A patch of exposed hydrophobic side chains bordered by charged ones poses a double problem: a binder must fit the greasy surface closely enough to displace water, while accommodating the charges around it. Here such a site lay on a START domain-containing protein from Aureivirga.

The target sequence: MKNLFMIILCICFTTVNAQKRELDSFTDLEQFTELASKSEWKIAKKRKGIVLKYRKLKFSDTLEVREMKAEFSVFGSLNKMYEVLKSPKKIEQWNENVKDMKILQDMDSTWISHYMYKIPHLFTQQDLVIEHVAKKKGNGFVITAFAKPKYIPDVKDFRREKFYLSEWRVMPAMSGQLSVEFSVVSISDSKIPRFIKDPIIQNKLIDSFLNLQKLMKSE

The starting design, an 86-residue minibinder: DDDFEFKDDEELPLDDELREKAMEKVKELLKKYGHPELIPYVPQLSKITKLPYFLLTLYGILKKKGVDHETIVAIAKEVAKFVMSQ

Predicted complex (target, then binder):
């Protein structure tokens, strides 16, 4: 009986529920973006050698999200960069968006982290649980990450983010530098207008990457 | 809502004079949109030094006081336009 209903429901397929279900199952940002009609990249902000740009990813008339991409360089080794992108204490030093962070499970090249965002007390607090997968890529590495919202129970007074995809791409460059690309898609049900929140988000991202550059240099 | 953007690369600072003008504009708009009883809450904006955070805090105050979303957005847009024209 139950299996027969599931089969019939799959045959009678609806667009909205199917799209939402597919979005929740993605673990790879590149595969996710391949499903969308993509706008051209627009530069959101340039400051001190850091470029933030965004594009629109349209999946339907009712589903459109933004992808953010950051491009910059850091001084230092690949091993140190890997550490500062994984370590809770390091991330809390450079990332302006993170109030608190823990590693919940560590399998070396795969780990699961819990993040609590820095959000003003007038607004709903939010947390995120992310699985990270690190892989070698040429002479560098890639870290892909995706939300695992059910990995731990909900935290009292926090709203658990249900969708998140990101990718760090780190490659050796000239003169002891690393070339860094960071891409992210998240879906927010926040009603705060973009003209209010986008400048805040973009400035926090640039400030975080400037902090990361300084942290890499401080060795 | 997506048709209004800031294209400024800076943090949009609010010095003391500009912040006082912005707060007076908020009081004016609260009267215009039928919420003069909320004027006593405007001083909560008095220490905010950047326009985006000023607008965010304004949004949060008005939402907590039960102002409808469209009215909040209208007020915030008019404050932003006023400040940017100074």
């Amino acid at each position: 009986m139950k299996n027969l209903f599931m089969i019939i429901l799959c045959i009678c397929f609806t667009t909205v529920n199917a799209q939402k279900r597919e979005l929740d199952s993605f673990t790879d940002l590149e595969q996710f973006t391949e499903l969308a009609s993509k706008s051209e990249w627009k530069i959101a902000k340039k400051r001190k050698g850091i470029v933030l740009k965004y594009r629109k990813l349209k999946f339907s008339d009712t589903l459109e999200v933004r992808e953010m991409k950051a491009e910059f360089s850091v001084f230092g080794s690949l091993n140190k960069m890997y550490e500062v992108l994984k370590s809770p204490k390091k991330i809390e030093q450079w990332n302006e968006n993170v109030k608190d962070m823990k590693i919940l499970q560590d399998m070396d090249s795969t780990w699961i982290s819990h993040y609590m965002y820095k959000i003003p007390h007038l607004f709903t607090q939010q947390d995120l649980v992310i699985e990270h997968v690190a892989k070698k890529k040429g002479n560098g590495f890639v870290i892909t990450a995706f939300a695992k919202p059910k990995y731990i129970p909900d935290v009292k007074d926090f709203r658990r983010e249900k969708f998140y995809l990101s990718e760090w791409r780190v490659m050796p460059a000239m003169s002891g530098q690393l070339s860094v690309e960071f891409s992210v898609v998240s879906i927010s049900d926040s009603k705060i207008p973009r003209f209010i929140k986008d400048p805040i988000i973009q400035n926090k991202l640039i400030d975080s990457f400037l902090n990361l550059q300084k942290l890499m240099k401080s060795e | 809502d997506d048709d209004f953007e800031f294209k400024d690369d800076e943090e949009l600072p609010l010095d003391d004079e500009l912040r006082e003008k912005a707060m007076e504009k908020v009081k004016e708009l609260l009267k215009k949109y039928g919420h003069p009883e909320l004027i006593p809450y405007v001083p909560q904006l008095s220490k905010i030094t950047k326009l985006p955070y000023f607008l965010l805090t304004l949004y949060g105050i008005l939402k907590k006081k039960g102002v409808d979303h469209e009215t909040i957005v209208a007020i915030a847009k008019e404050v932003a336009k006023f400040v940017m024209s100074q």

All structures were computed, and every effect on binding was judged from a prediction model's assessment of the interface, not measured. Each mutant was made from the best design so far, called the parent, and compared with it. Residues belong to the binder unless marked as the target's.

## Mutant 1: Y53H and Y59H

Two tyrosines in helix 3 became histidines. Y53 had rested on target I200, and Y59 on target I192, P193 and I196. The mutant underperformed in silico. H53 kept its contact, but H59 reached only target I192, suggesting that a smaller, more polar ring covered this patch less well.

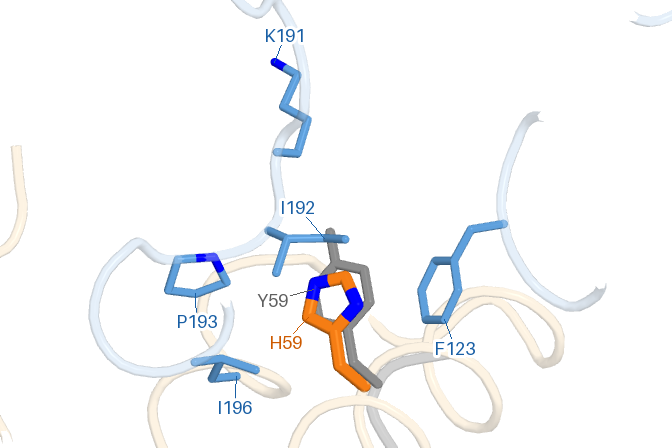
Y59H near target I192, P193 and I196, with the old side chain gray, the new one orange and target residues blue. Throughout, dashed lines are the polar contacts of just the one model drawn; the text counts only contacts that most of the models share.

## Mutant 2: L56P and V73L

L56 in helix 3 had nestled among target F123, I192, I196 and I200, while V73 in helix 4 had met target P193. With proline and leucine in their places, predicted binding was far weaker. The complex could not be modelled reliably, leaving no contacts to interpret. Proline lacks a backbone amide hydrogen and may have disrupted helix 3.

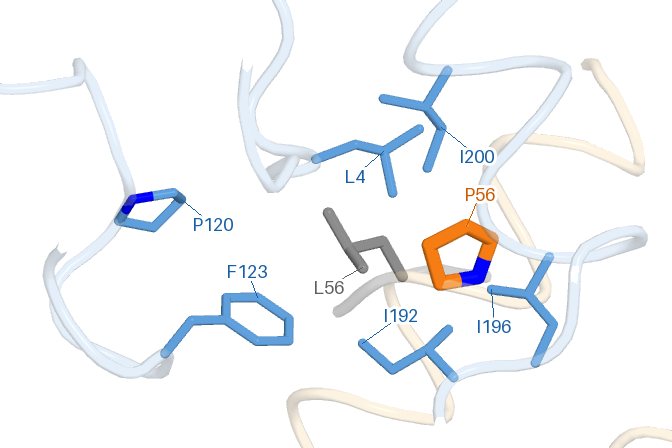
L56P, shown with target F123, I192, I196 and I200.

## Mutant 3: D8N and K77E

D8, in the N-terminal loop, had made a backbone hydrogen bond to target K45, and K77 in helix 4 had leaned on target F195. The mutant ranked level with the parent and was not kept. Both contacts survived, plausibly because neither depended on side-chain charge.

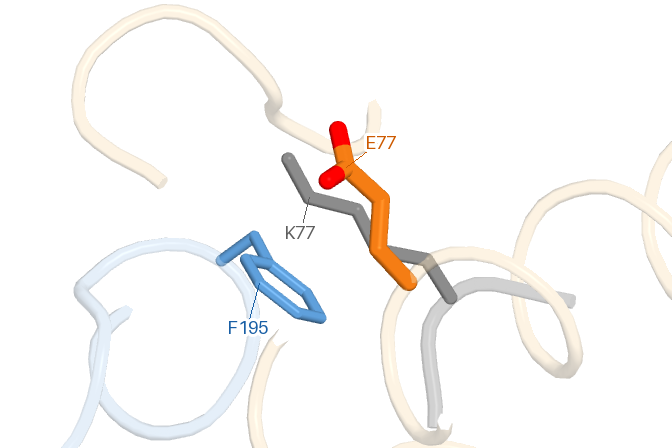
K77E beside target F195.

## Mutant 4: L56A and Y59W

These edits shrank L56 and enlarged Y59, both of which had touched target I192 and I196. The pair was predicted to impair binding. A56 only grazed the target and V73 lost target P193, although W59 kept the tyrosine's partners and added target K191. The larger ring probably could not compensate for the hollow left at position 56.

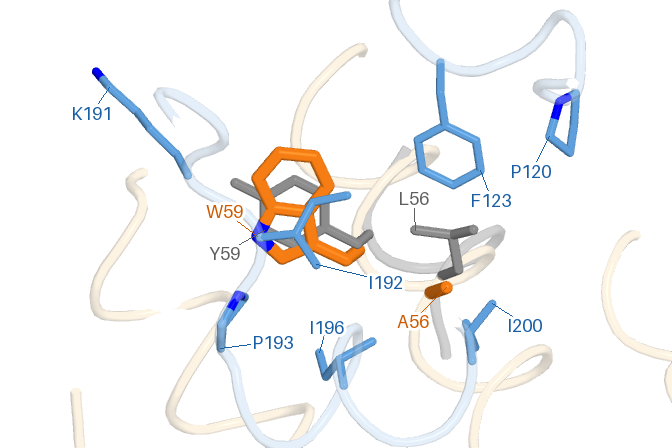
Y59W and L56A among target F123, K191, I192, P193, I196 and I200.

## Mutant 5: Y59H and K77R

Histidine again replaced the tyrosine covering target I192, P193 and I196, while arginine replaced the lysine on target F195. This mutant ranked lower. R77 held its contact, whereas H59 again retained only target I192. The repeated pattern pointed to Y59H, though that edit was never tested alone.

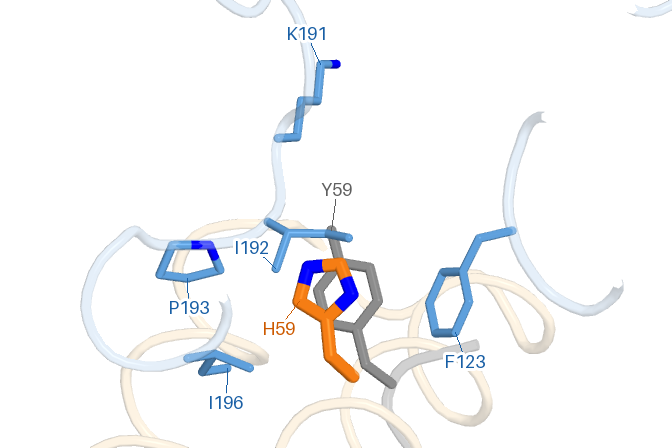
Y59H with target I192, P193 and I196.

## Mutant 6: F6L and K50D

Both edits fell in loops: F6 had lain against target F195 and P199, and K50 had no lasting target contact. The mutant outperformed the starting design in silico and became the parent. L6 touched the same residues and D50 stayed clear, so the contacts did not explain the gain or assign it to either edit.

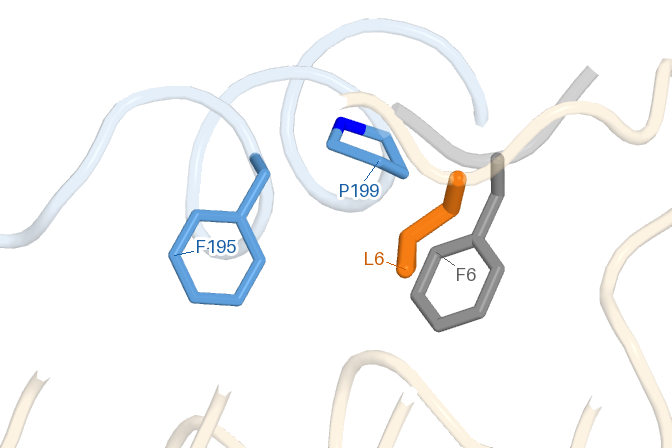
F6L beside target F195 and P199.

## Mutant 7: E10F and L55I

Loop residue E10 had brushed target K45, and L55 in helix 3 had sat on target I196. Predicted binding became much weaker. I55 kept its contact, F10 settled on target P199, and E11 switched its salt bridge from target R47 to K45. The new aromatic ring may have dragged the loop into a poorer arrangement, or the β-branched isoleucine may have suited the helix less.

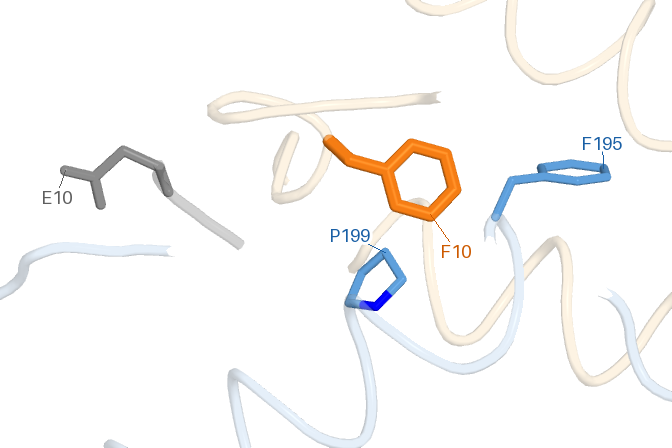
E10F near target F195 and P199, with the old binder laid onto the new pose.

## Mutant 8: L56M and K77V

Methionine replaced the leucine amid target F123, I192, I196 and I200, and valine replaced the lysine on target F195. The result ranked below the parent. M56 kept those partners and added target K197, and V77 held its contact, but L6 lost target P199 and A76 lost target F195. Extra reach in one place perhaps disturbed the fit elsewhere.

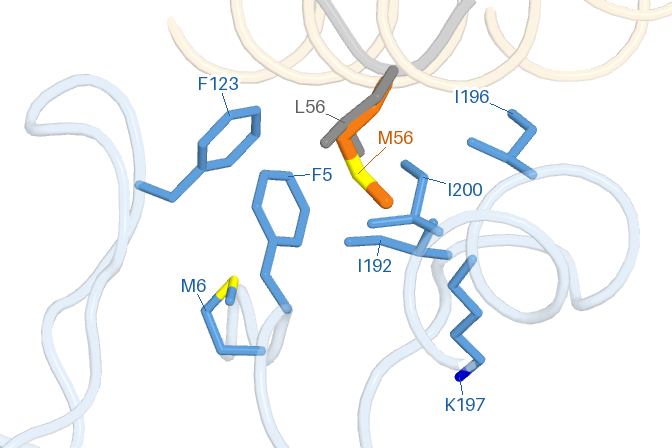
L56M among target F123, I192, I196, K197 and I200.

## Mutant 9: F4W and Q44K

Loop residue F4 had pressed on target F195, while Q44 in helix 2 had no stable partner on the target. In silico, the mutant underperformed. W4 still met target F195, K44 stayed clear and D8 gained a salt bridge to target K45, but L6 came off target F195. The bulkier indole may have crowded out its neighbour.

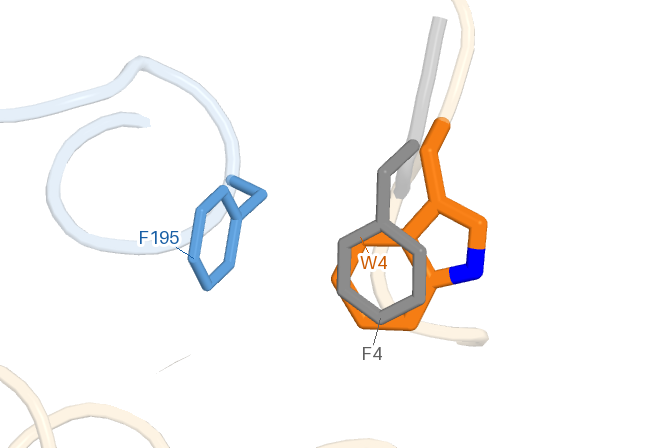
F4W beside target F195.

## Mutant 10: E11K and T57Y

Loop residue E11 had formed a salt bridge with target R47 while lying near the like-charged target D207. T57 in helix 3 had made no consistent contact. Predicted binding was stronger, and both edits passed into a new parent. K11 now paired with target D207 but faced the positive target R47, and Y57 reached target P120. Since the charge reversal traded one attraction and repulsion for another, the added packing seemed the likelier benefit.

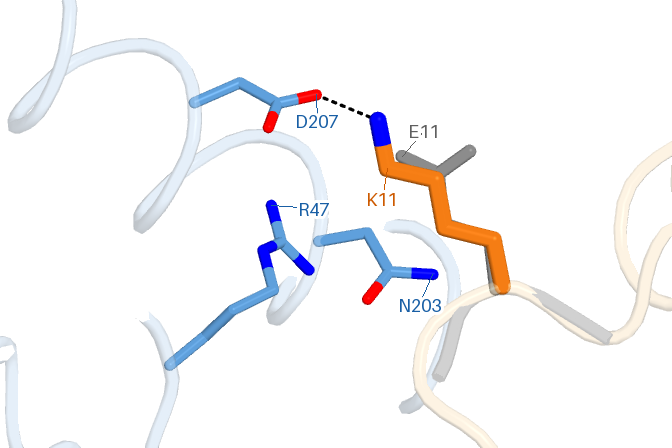
E11K with target R47, N203 and D207.

## Mutant 11: L6Q and G60I

L6 had covered target F195 and P199, and G60 in helix 3 had skimmed target L122 and F123. The edits were predicted to impair binding severely. Q6 held no stable contact, and although I60 met target F123, Y57 lost target P120 and helix 4 rearranged its contacts. Losing a hydrophobic anchor and wedging bulk into a tight space could both have contributed.

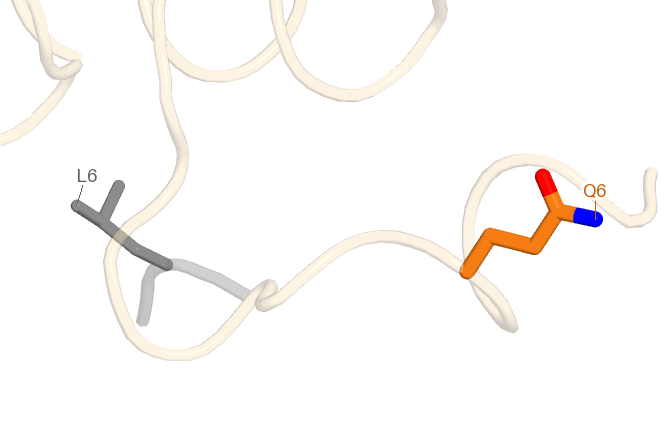
L6Q, with the old binder laid onto the new pose and no target residue close enough to draw.

## Mutant 12: L12N and I39A

Neither loop residue L12 nor I39 in helix 2 had steadily engaged the target. Predicted binding was essentially unchanged, and the parent stayed. The new side chains also lay clear of the target. L6 slipped off target F195 at no evident cost, a caution against reading much into any single lost contact.

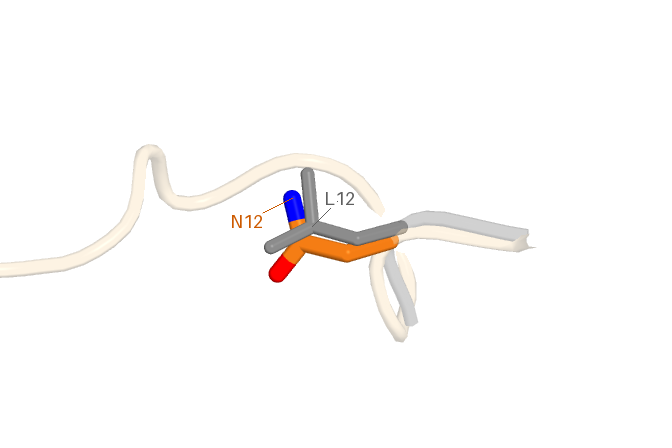
L12N, with no target residue near enough to draw.

## Mutant 13: K11E and K63E

K11, paired with target D207, reverted to glutamate, and K63 in helix 3, without a regular target partner, also reversed charge. The mutant ranked about the same and was set aside. E11 regained its bridge to target R47, while E63 stayed free. Either charge apparently served at position 11, strengthening the case for Y57 in mutant 10.

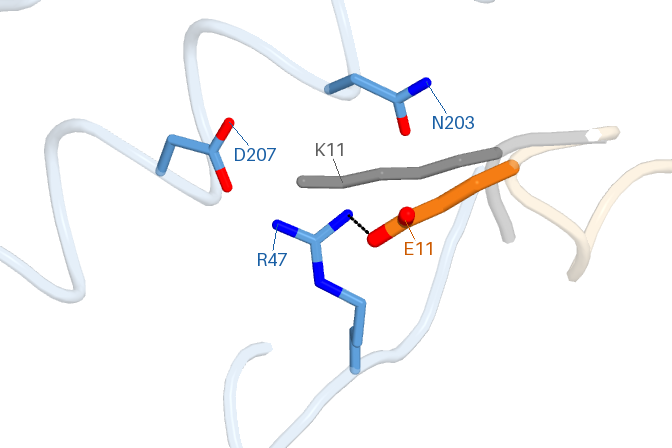
K11E with target R47, N203 and D207.

## Mutant 14: L55F and K64D

In the parent's helix 3, L55 had touched target F195 and I196, and K64 had grazed target L122. Predicted binding weakened. F55 kept only target I196, D64 made no lasting contact, and L6 and A76 lost target P199 and F195, respectively. The rigid ring possibly fitted this space less well than leucine.

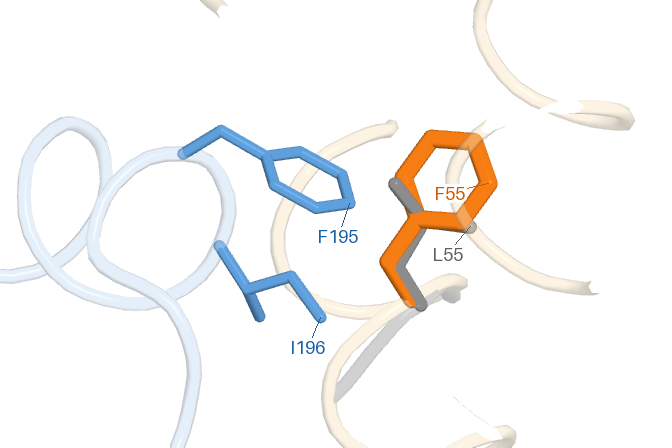
L55F beside target F195 and I196.

## Mutant 15: E5K and E70D

Loop residue E5 had only brushed target F195, and E70 in helix 4 had no persistent contact. The ranking hardly moved, so the parent was retained. K5 and D70 behaved like their predecessors, probably because both positions faced mostly solvent.

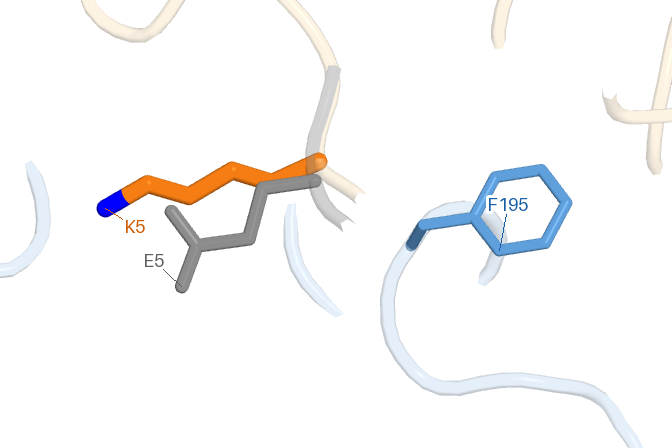
E5K near target F195.

## Mutant 16: L6A and I61W

L6 had rested on target F195 and P199, while I61 in helix 3 had lightly touched target L122. This mutant underperformed the parent in silico. The binder shifted, with A6 merely grazing target A44 and K45, W61 gaining no firmer contact, and Y59 hydrogen bonding to the backbone of target K191. Alanine was probably too small to anchor the loop.

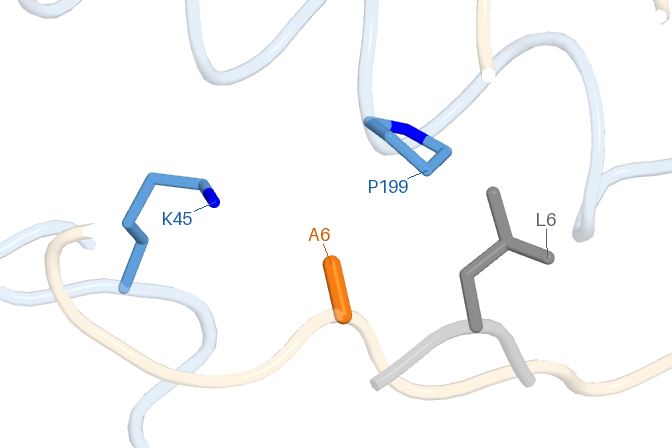
L6A near target K45 and P199, with the old binder laid onto the new pose.

## Mutant 17: E10I and L56E

In this parent, E10 had lain against target R47 in a salt bridge, and L56 had filled the space among target F123, I192, I196 and I200. The mutant ranked lower. I10 moved to target K45 and N203, E56 kept only target F123 and I200, and Y57 lost target P120. Placing a carboxylate among hydrophobic residues was likely costly, as losing the salt bridge may have been.

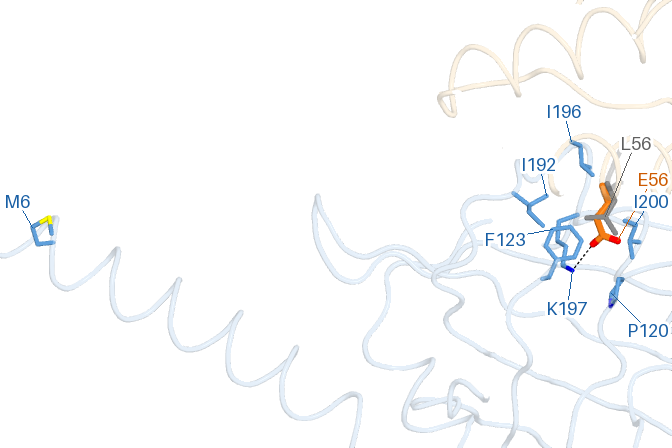
L56E among target P120, F123, I192, I196 and I200.

## Mutant 18: D50N and A76Q

Loop residue D50 had stayed off the target, whereas A76 in helix 4 had sat against target F195. Together the edits were predicted to impair binding. N50 remained clear, Q76 met target I196 instead, L56 lost that same residue, and L6 lost target P199. The longer glutamine seemed to intrude on existing packing.

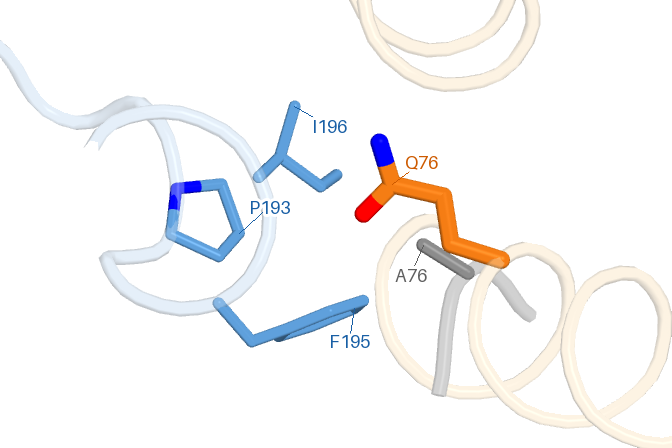
A76Q with target P193, F195 and I196.

## What the predictions favored

The best design was mutant 10, which carried F6L, K50D, E11K and T57Y. It ranked far higher than the start, with a confidently predicted interface.

Its sequence: DDDFELKDDEKLPLDDELREKAMEKVKELLKKYGHPELIPYVPQLSKITDLPYFLLYLYGILKKKGVDHETIVAIAKEVAKFVMSQ

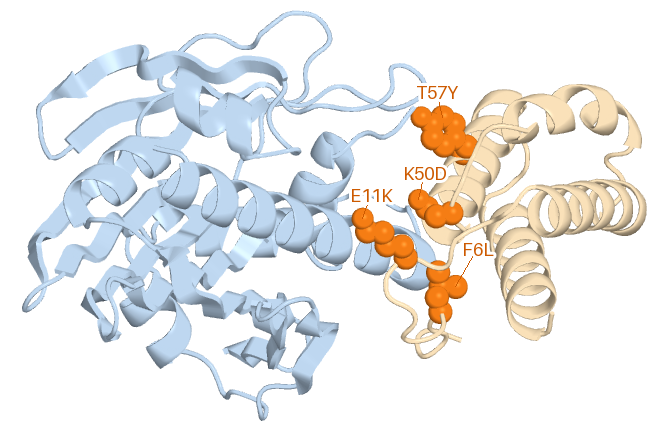
The final complex, with the target pale blue, the binder pale orange and side chains that differ from the start as orange spheres.

The predictions favored a closely fitted hydrophobic face over target F195, I196, P199 and I200 and the adjoining loops. Helix 3 carried its centre, with P52 and Y53 on target I200, leucines at 55 and 56, and tyrosines at 57 and 59 reaching target P120 and P193, respectively. F4, L6, a small A76 and K77 surrounded target F195, while H69 and V73 met target K191 and P193. At the charged rim, E10 paired with target R47, and either charge appeared acceptable at positions 5, 11 and 77.

Because edits came in pairs, individual preferences remained inferences. Still, the predictions argued against proline, charge or a changed size or shape at 56, histidine at 59, small or polar residues at 6, hydrophobic residues at 10, and extra bulk at 4, 55, 60 or 76. They favored preserving the snug hydrophobic centre and extending contact at its edge.